# Redesigning a minibinder against a GCN5-like N-acetyltransferase

The target is a GCN5-like N-acetyltransferase from Bacillota.

Target sequence: MNIRKATFDDIDILIKLRIDYLLADRGNLTEDEESTIRSQLTAYYVKHINHDFIAILAEIENKVVSTAFLVISEKPANPTFITGKTGTLLNVLTYPEYRRMGVAGKVIYRIIDEAKQLGLSSIDLSATQDGKGLYEKLGFTEGKSKYTSMKLQLV

Starting binder sequence: MSKKEKRKWLKKQQKKVAKVLKKLNKEHQKVQIAIAKVQFIIIELRKIGSKEAKKLIKKAKKIKRGLEIKAAGIRKVMEPYMDLLISLYSQL

The predicted pose of the binder on its target:
Amino acid sequence: MNIRKATFDDIDILIKLRIDYLLADRGNLTEDEESTIRSQLTAYYVKHINHDFIAILAEIENKVVSTAFLVISEKPANPTFITGKTGTLLNVLTYPEYRRMGVAGKVIYRIIDEAKQLGLSSIDLSATQDGKGLYEKLGFTEGKSKYTSMKLQLV
Amino acid sequence: MSKKEKRKWLKKQQKKVAKVLKKLNKEHQKVQIAIAKVQFIIIELRKIGSKEAKKLIKKAKKIKRGLEIKAAGIRKVMEPYMDLLISLYSQL
């Protein structure tokens, strides 16, 4: 098994991994939604890969079996993120045939190592109940907030 | 040129441009890691707060600024190659 960081050679596979994740999470995409998303993804990956977007790929026999993405944000610093840099972990995907083999943990461990080297103060995520135990073993703790989350839909 | 031949040619061009971008991006990432290391040194020196630590912070900030200029320069060189790669993908 090979665990590696995606490069500019991997744009096509990154698009596939995003679509596969969305289908697994949402069930389907309309043709218009998929076409719109695919066209945005190429420019996004080319402009952001290994700058403020990192993807870690786990491969077995030249097939990607697991992945996770890290989106890096720089914000005005405060004591909870003193470097001003934070990351959001998303697109955590392990194909069914390779689950319960510890592959996702290795992928995320590698992302944590990349984040440390780049000076991120923290990584956040939204965990499913099934994933919570894995993240806790890797050192994530459940957030404590006295603030209400709010959203304004603009499209 | 056939549709199959054009697709093969475009993928060949994509690989050439990606190779240049990978080399530049590798250098950029080394600089970003160095910036992060210098930032952690500044953070640790501020905890000490001595007269000597304050002098070292001034030196570290100058080094960090030079690294930031270098990183921005590498990104500027990468921009036309990124634009070209996006254009090549749009032709598939």
């Amino acid at each position: 098994m090979n665990i590696r960081k995606a490069t500019f050679d991997d744009i096509d596979i990154l698009i596939k991994l995003r679509i596969d994740y969305l289908l697994a999470d949402r069930g389907n995409l309309t043709e218009d939604e998929e076409s719109t998303i695919r066209s945005q993804l190429t420019a996004y990956y080319v402009k952001h890969i290994n700058h403020d977007f990192i993807a870690i790929l786990a491969e077995i026999e030249n097939k990607v079996v697991s992945t996770a993405f890290l989106v890096i944000s720089e914000k005005p610093a405060n004591p909870t993120f003193i470097t001003g840099k934070t990351g959001t972990l998303l697109n955590v995907l392990t194909y069914p045939e390779y689950r319960r083999m510890g592959v996702a943990g290795k992928v995320i461990y590698r992302i944590i190592d990349e984040a440390k080297q780049l000076g991120l103060s923290s990584i956040d995520l939204s965990a499913t109940q099934d994933g919570k135990g894995l993240y806790e073993k890797l050192g994530f703790t459940e957030g404590k907030s006295k603030y209400t989350s709010m959203k304004l839909q603009l499209v | 040129m056939s549709k199959k031949e054009k697709r093969k040619w475009l993928k060949k061009q994509q690989k050439k441009v990606a190779k240049v971008l990978k080399k530049l991006n590798k250098e950029h990432q080394k600089v970003q890691i160095a910036i992060a290391k210098v930032q952690f040194i500044i953070i640790e020196l501020r905890k000490i707060g001595s007269k000597e630590a304050k002098k070292l912070i001034k030196k570290a900030k100058k080094i960090k600024r030079g690294l930031e200029i270098k990183a921005a320069g590498i990104r500027k060189v990468m921009e036309p190659y990124m634009d070209l790669l996006i254009s090549l993908y749009s032709q598939l």

Every structure here is computed, and every statement about binding is inferred from those models rather than measured.

## Trial 1: Leu85→Arg

The starting design is the first reference. Its Leu85, in the second helix, rests against target Val46. With arginine there, predicted binding is far weaker, and the model cannot place the binder with confidence. A long, charged side chain probably suits this nonpolar spot poorly. Leucine stays.

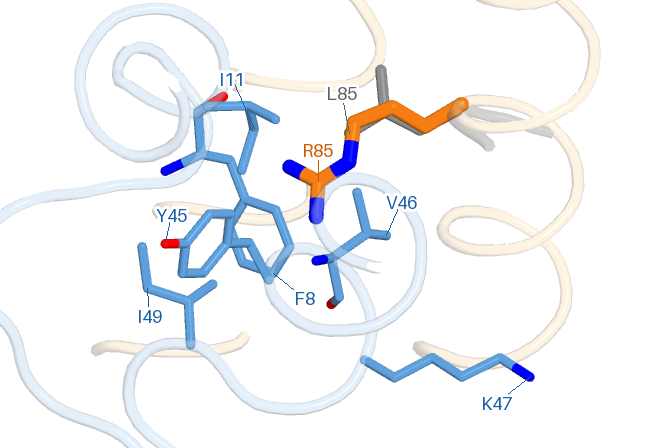
Leu85→Arg, laid onto the starting pose near target Phe8, Ile11 and Val46, with the old side chain gray, the new one orange and target residues blue. The close-ups each come from a single predicted structure, whose polar contacts are dashed; the text counts only contacts that most of the models share.

## Trial 2: His28→Tyr

Binder His28, in the first helix, lies against target His51. Tyrosine makes predicted binding stronger, and this variant becomes the reference.

Tyr28 keeps the contact and adds a hydrogen bond to His51, while binder Gln32 gains one to that residue's backbone. The likely advantage is a ring that still packs, with a hydroxyl that reaches a polar partner.

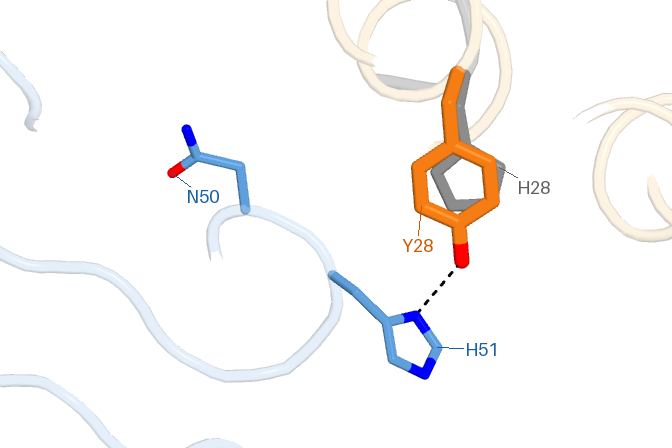
His28→Tyr beside target Asn50 and His51.

## Trial 3: Ile33→Arg

Ile33, in the binder's first helix, only grazes target Gln117 and Leu118. Predicted binding is about the same with arginine, so the reference stands.

Arg33 lies against Gln117 but brings its positive charge near target Lys5. The better contact and the repulsion may cancel.

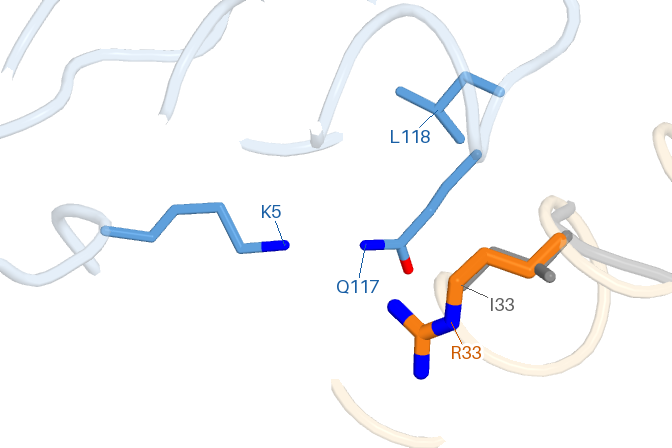
Ile33→Arg with target Lys5, Gln117 and Leu118.

## Trial 4: Ala18→Ile, Met78→Phe and Met82→Asp

Binder Ala18 and Met78 touch target Phe8 from different helices, and Met82 covers target Val46 and Lys47. Together, the replacements weaken predicted binding and are dropped.

Ile18 and Phe78 still meet Phe8, now joined by binder Leu85, but Asp82 reaches only Val46. Binder Gln32 trades its hydrogen bond to the target His51 backbone for one to target Lys85. A carboxylate against valine is a plausible cost, though crowding around Phe8 could also contribute.

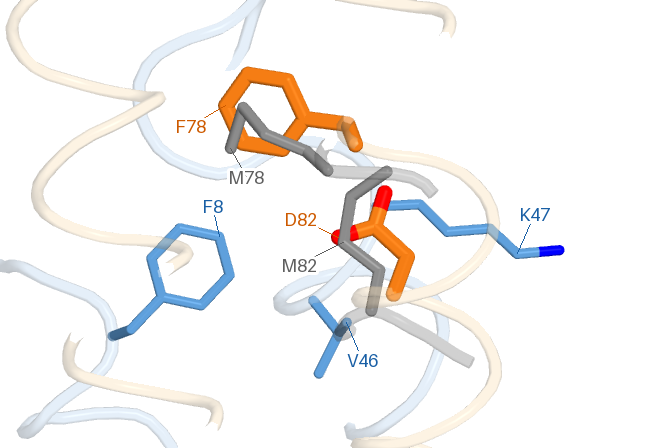
Met82→Asp and Met78→Phe with target Phe8, Val46 and Lys47.

## Trial 5: Leu21→Val, Asn25→Phe and Ile86→Leu

Binder Leu21 and Asn25 both contact target Phe8, and Asn25 also hydrogen-bonds to the backbone of target Ile49. Binder Ile86 sits against target Ala43, Val46 and Lys47. Predicted binding becomes far weaker, and none of the three is kept.

No reliable pose emerges. Valine shortens one contact, phenylalanine puts bulk in place of a hydrogen-bonding group, and leucine changes the branching, but their effects cannot be separated.

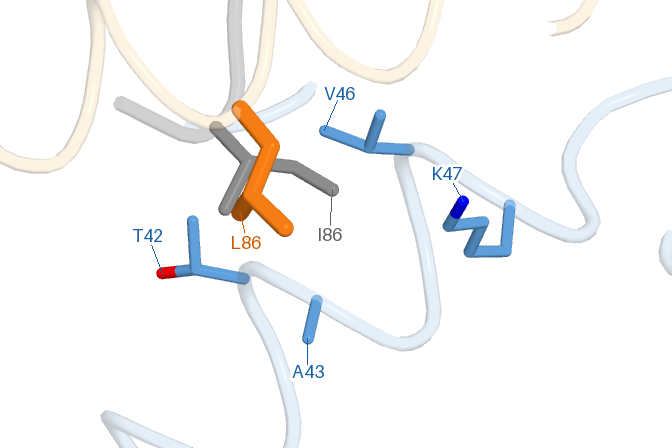
Ile86→Leu with target Thr42, Ala43, Val46 and Lys47.

## Trial 6: Val20→Ile, Ile33→Arg and Gln39→His

In the binder's first helix, Val20 and Gln39 have no lasting contact with the target, and Ile33 skims target Gln117 and Leu118. The combination leaves predicted binding essentially unchanged and is not adopted.

Ile20 stays out of contact, Arg33 again meets Gln117 near target Lys5, and His39 reaches target Thr83. Binder Met82 loses touch with target Lys47. Added contacts need not produce a net gain.

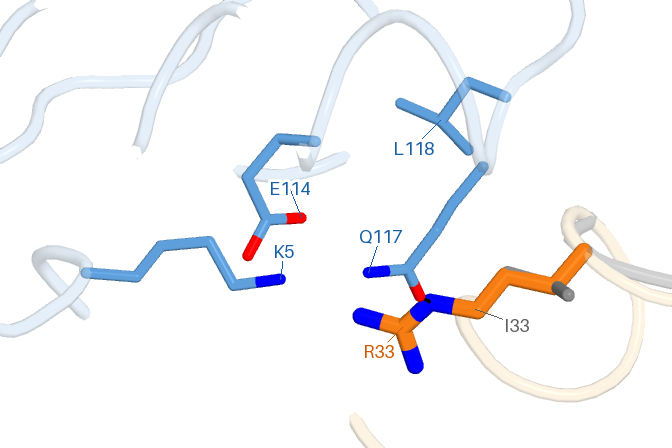
Ile33→Arg with target Lys5, Glu114, Gln117 and Leu118.

## Trial 7: Lys22→Arg, Gln29→Ile and Met82→Tyr

Binder Lys22 runs along target Thr7, Phe8 and Asp9, forming a salt bridge with Asp9. Binder Gln29 hydrogen-bonds to target Lys5 and touches Asn50, while binder Met82 covers target Val46 and Lys47. Predicted binding is weaker, so the reference holds.

Arg22 keeps the salt bridge but leaves Phe8, which Tyr82 now reaches. Ile29 cannot hydrogen-bond to Lys5, a possible source of the loss. Other bonds shift too: binder Asn25 switches from the backbone of target Ile49 to that of Asn50, and binder Gln32 from target His51 to Lys85.

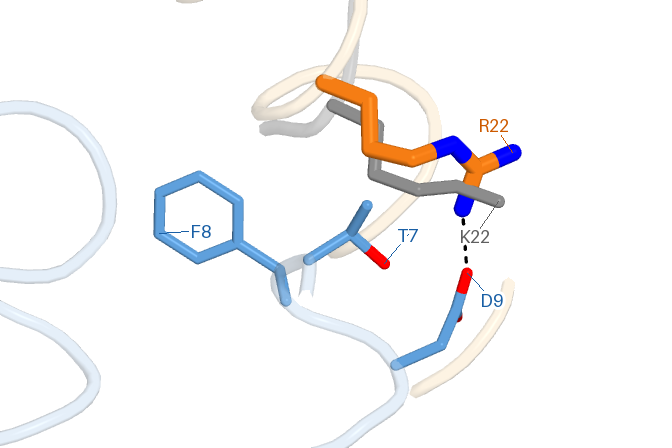
Lys22→Arg beside target Thr7, Phe8 and Asp9.

## Trial 8: Ala18→Ser, Leu21→Tyr and Ile43→Phe

Binder Ala18 and Leu21 flank target Phe8, while binder Ile43 brushes target Ile82 and Thr83. This set gives far weaker predicted binding and is discarded.

The binder's position is now uncertain. Serine adds polarity beside Phe8 and tyrosine adds bulk, either of which could disturb a close nonpolar fit. An effect of Phe43 cannot be excluded.

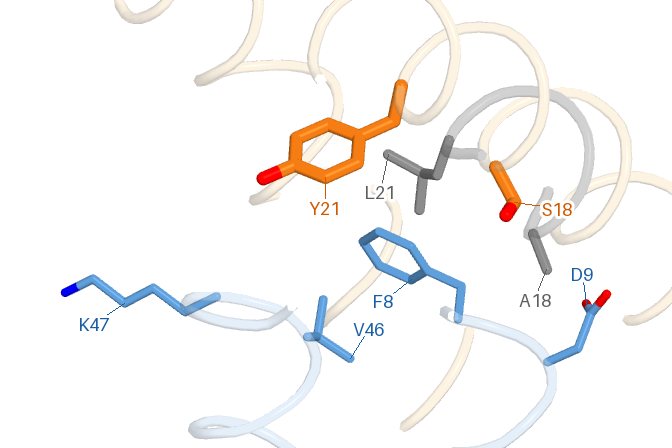
Leu21→Tyr and Ala18→Ser with target Phe8, Asp9, Val46 and Lys47.

## Trial 9: Asn25→Ser, Ile33→Arg and Gln39→His

Binder Asn25 touches target Phe8 and hydrogen-bonds to the target Ile49 backbone. Binder Ile33 lightly contacts target Gln117 and Leu118, and Gln39 has no steady partner. Predicted binding is stronger, and all three replacements enter the new reference.

Ser25 keeps the Phe8 contact without the hydrogen bond, and binder Lys22 moves off Phe8. Arg33 meets Gln117 near target Lys5, and His39 meets target Thr83. Those two gave no gain in Trial 6, hinting that a smaller residue at 25 helps, but serine is never tested alone and the contacts offer no clear explanation.

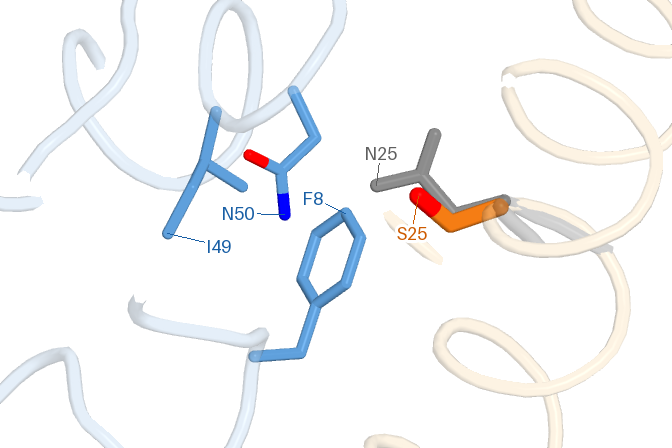
Asn25→Ser with target Phe8, Ile49 and Asn50.

## Trial 10: Val20→Ile, Lys22→Arg and Lys61→Gln

Binder Lys22 contacts target Thr7 and forms its salt bridge with Asp9, while Val20 and the second helix's Lys61 make no steady target contact. Predicted binding hardly moves, and the reference is retained.

Arg22 preserves the Thr7 contact and the salt bridge, and binder Ala18 now touches Asp9. Ile20 and Gln61 remain uninvolved. Either positive side chain seems able to serve this aspartate.

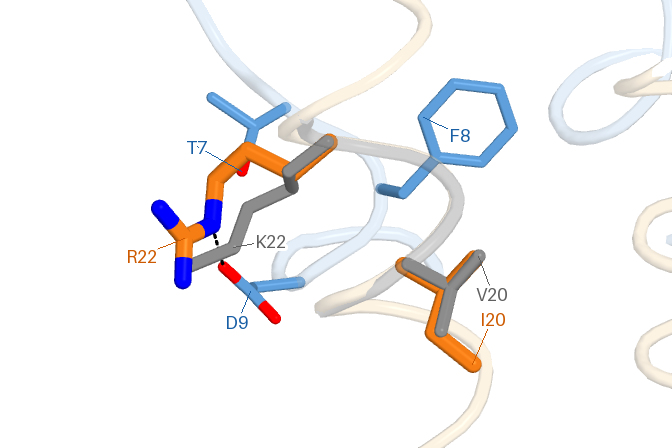
Lys22→Arg and Val20→Ile near target Thr7, Phe8 and Asp9.

## Trial 11: Lys22→Arg, Lys61→Gln and Ser90→Ala

Binder Lys22 is paired with target Asp9, whereas Lys61 and Ser90, both in the second helix, have no regular target partner. There is no real change in predicted binding, and nothing is carried forward.

The salt bridge again survives, and binder Ala18 again reaches Asp9. Gln61 and Ala90 gain no contacts, which probably explains why they matter so little.

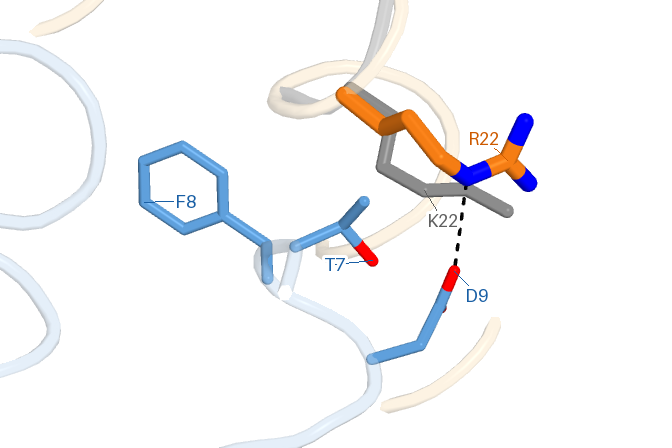
Lys22→Arg next to target Thr7, Phe8 and Asp9.

## Trial 12: Leu21→Ile

Binder Leu21 presses against the ring of target Phe8. Its isomer isoleucine weakens predicted binding, so leucine remains.

Ile21 still touches Phe8, but binder Met78 loses that ring and binder Tyr89 loses target Asp12. Branching closer to the backbone may alter how both helices sit. Shape appears to matter here even when size and hydrophobicity are preserved.

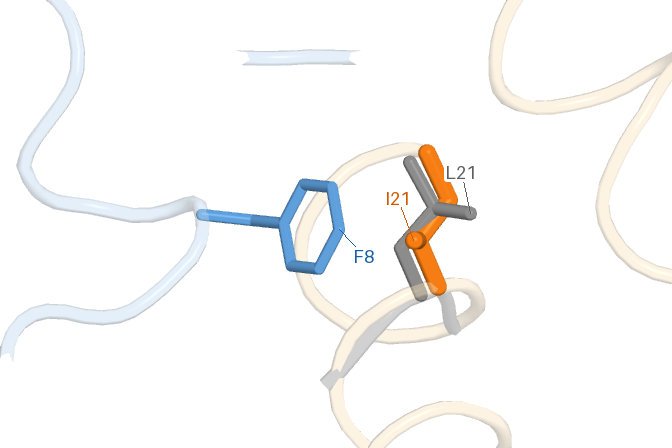
Leu21→Ile beside target Phe8.

## Trial 13: Ala18→Met, Gln29→Glu and Arg75→Trp

Binder Ala18 contacts target Phe8, and binder Gln29 engages target Lys5 and Asn50. From the second helix, Arg75 lies against target His51 and hydrogen-bonds to the backbone of target Lys47. The variant is predicted to bind more weakly and is set aside.

Glu29 gains a salt bridge with Lys5 and a hydrogen bond to Asn50. However, Met18 only skims Phe8 and Asp9, Trp75 keeps His51 but loses the backbone bond, and binder Lys11 loses its salt bridge with target Asp12. These losses may outweigh the new pairing.

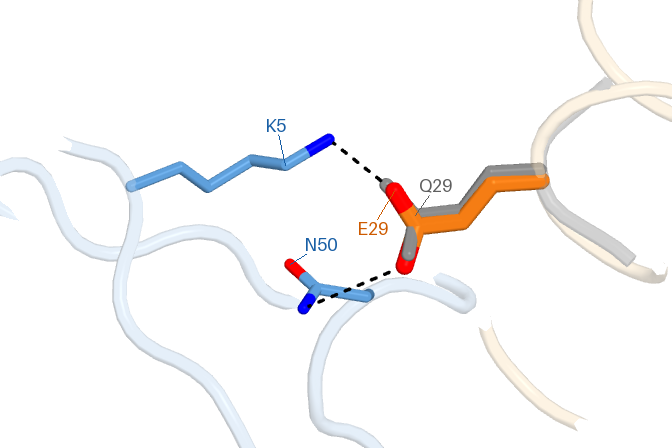
Gln29→Glu with target Lys5 and Asn50.

## Trial 14: Gln29→His

Binder Gln29 hydrogen-bonds to target Lys5 and leans on Asn50. With histidine, predicted binding is weaker, and glutamine is kept.

His29 leaves both partners for target Leu118. Binder Arg33 is no longer close to Lys5, but any relief from repulsion is evidently insufficient. Glutamine's flexible amide seems better suited to this polar patch.

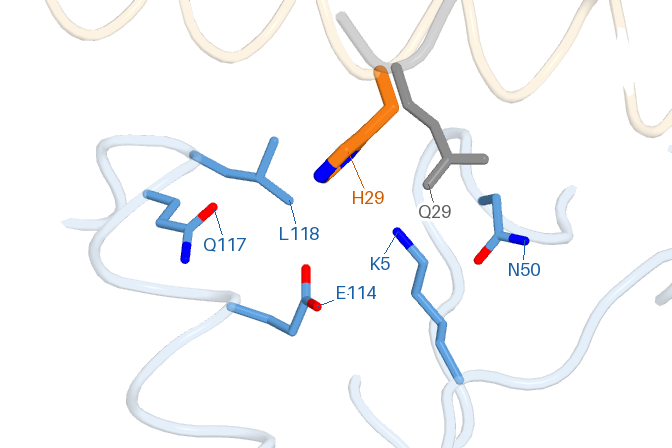
Gln29→His with target Lys5, Asn50, Glu114, Gln117 and Leu118.

## Trial 15: Tyr28→Asn, Arg33→Ser and Tyr89→Asn

Binder Tyr28 lies against and hydrogen-bonds to target His51, and Arg33 touches target Gln117. Near the end of the binder's second helix, Tyr89 spans target Ile11, Asp12 and Thr42. Predicted binding is far weaker, leaving the reference in place.

Asn28 and Ser33 scarcely reach their partners, and Asn89 retains only Thr42. Binder Ser25 also leaves target Phe8. New contacts, from binder Lys22 to Phe8 and from binder Phe40 to target Thr83 and Gly119, do not compensate. The shorter side chains probably cover too little of the target.

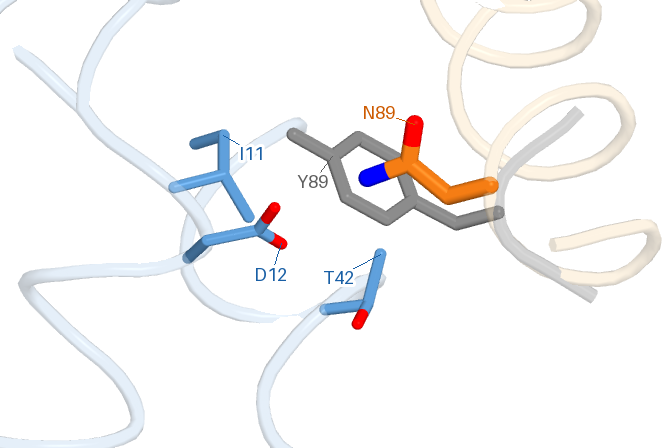
Tyr89→Asn with target Ile11, Asp12 and Thr42.

## Trial 16: Tyr28→Gln, Arg33→Asn and Met78→Phe

Binder Tyr28 engages target His51, Arg33 meets target Gln117, and Met78 touches target Phe8. These replacements make predicted binding far weaker and are not retained.

Phe78 keeps Phe8, but Gln28 has no stable contact, and Asn33 just brushes target Gln117 and Leu118. Binder Ser25, Gln29 and Tyr89 lose target Phe8, Asn50 and Asp12, respectively. Losing Tyr28 is a likely contributor, given Trial 2, although its share is not isolated.

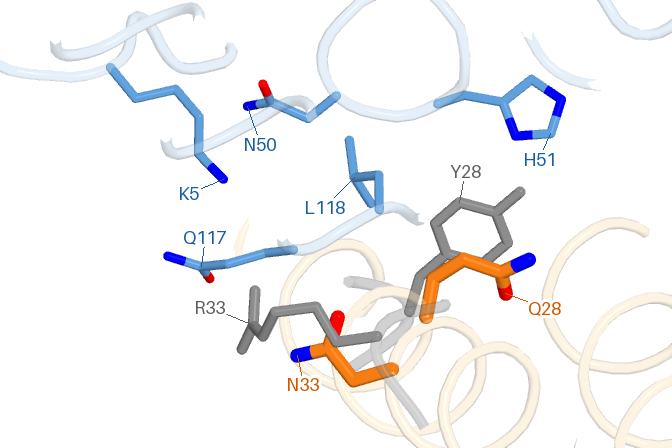
Arg33→Asn and Tyr28→Gln with target Lys5, Asn50, His51, Gln117 and Leu118.

## Trial 17: Ala18→Tyr, Leu21→Thr and Ile86→Tyr

Binder Ala18 and Leu21 border target Phe8, and binder Ile86 fits against target Ala43, Val46 and Lys47. The result is far weaker predicted binding, and the reference is unchanged.

The model finds no dependable placement. The tyrosines may be too large for their sites, while threonine offers Phe8 less nonpolar surface than leucine. Any of these could contribute.

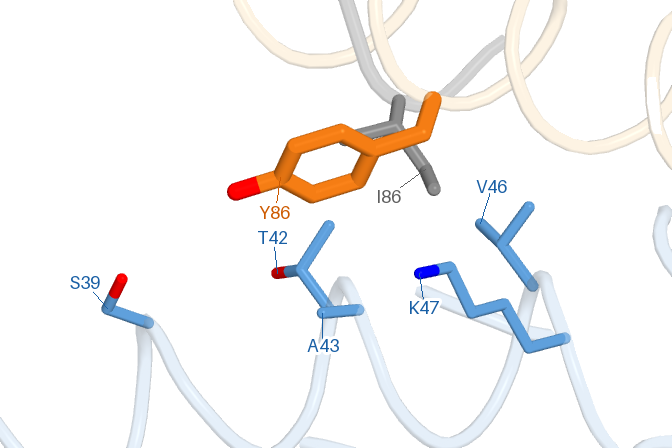
Ile86→Tyr with target Ser39, Thr42, Ala43, Val46 and Lys47.

## The final design

The best design is the reference from Trial 9, carrying Asn25→Ser, His28→Tyr, Ile33→Arg and Gln39→His. Its predicted binding is stronger than that of the starting design, and its interface is modelled with confidence.

Final binder sequence: MSKKEKRKWLKKQQKKVAKVLKKLSKEYQKVQRAIAKVHFIIIELRKIGSKEAKKLIKKAKKIKRGLEIKAAGIRKVMEPYMDLLISLYSQL

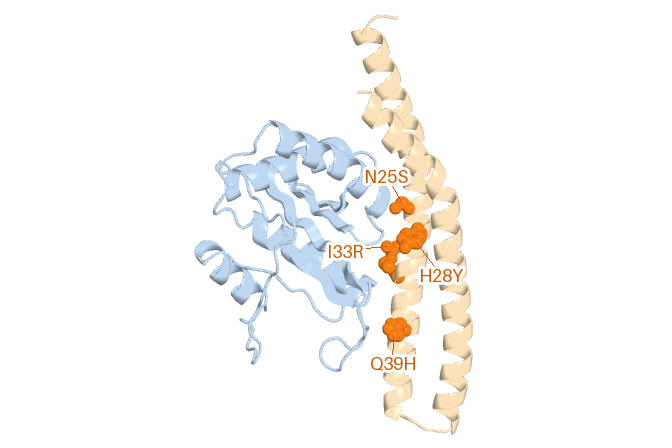
The whole final complex, with the target pale blue, the binder pale orange and the side chains that differ from the start as orange spheres.

## What this target wants from a binder

The predictions favor a close, largely nonpolar fit around target Phe8, supplied by binder Ala18, Leu21, Ser25 and Met78. Leucine at 21 has the clearest support, since even isoleucine weakens predicted binding. Small residues at 18 and 25 are also favored, though that evidence comes from combined replacements.

Along the target helix bearing Thr42, Ala43 and Val46, the models favor hydrophobic side chains at binder positions 82, 85 and 86, with Tyr89 extending to target Ile11 and Asp12. Arginine at 85 is strongly disfavored.

At target His51, the preferred partner is binder Tyr28, which offers both a ring and a hydroxyl. Binder Gln29, Gln32 and Arg75 add hydrogen bonds to target Lys5 and to the backbones of His51 and Lys47, respectively. Positive residues at binder positions 11 and 22 complement target Asp12 and Asp9, with lysine or arginine tolerated at 22.

Binder position 33 accepts isoleucine or arginine, and the conservative replacements tried at 20, 61 and 90 change little. The predictions argue against crowding or reshaping the contacts with Phe8, placing charge against Val46, and exchanging the interface tyrosines for smaller amides.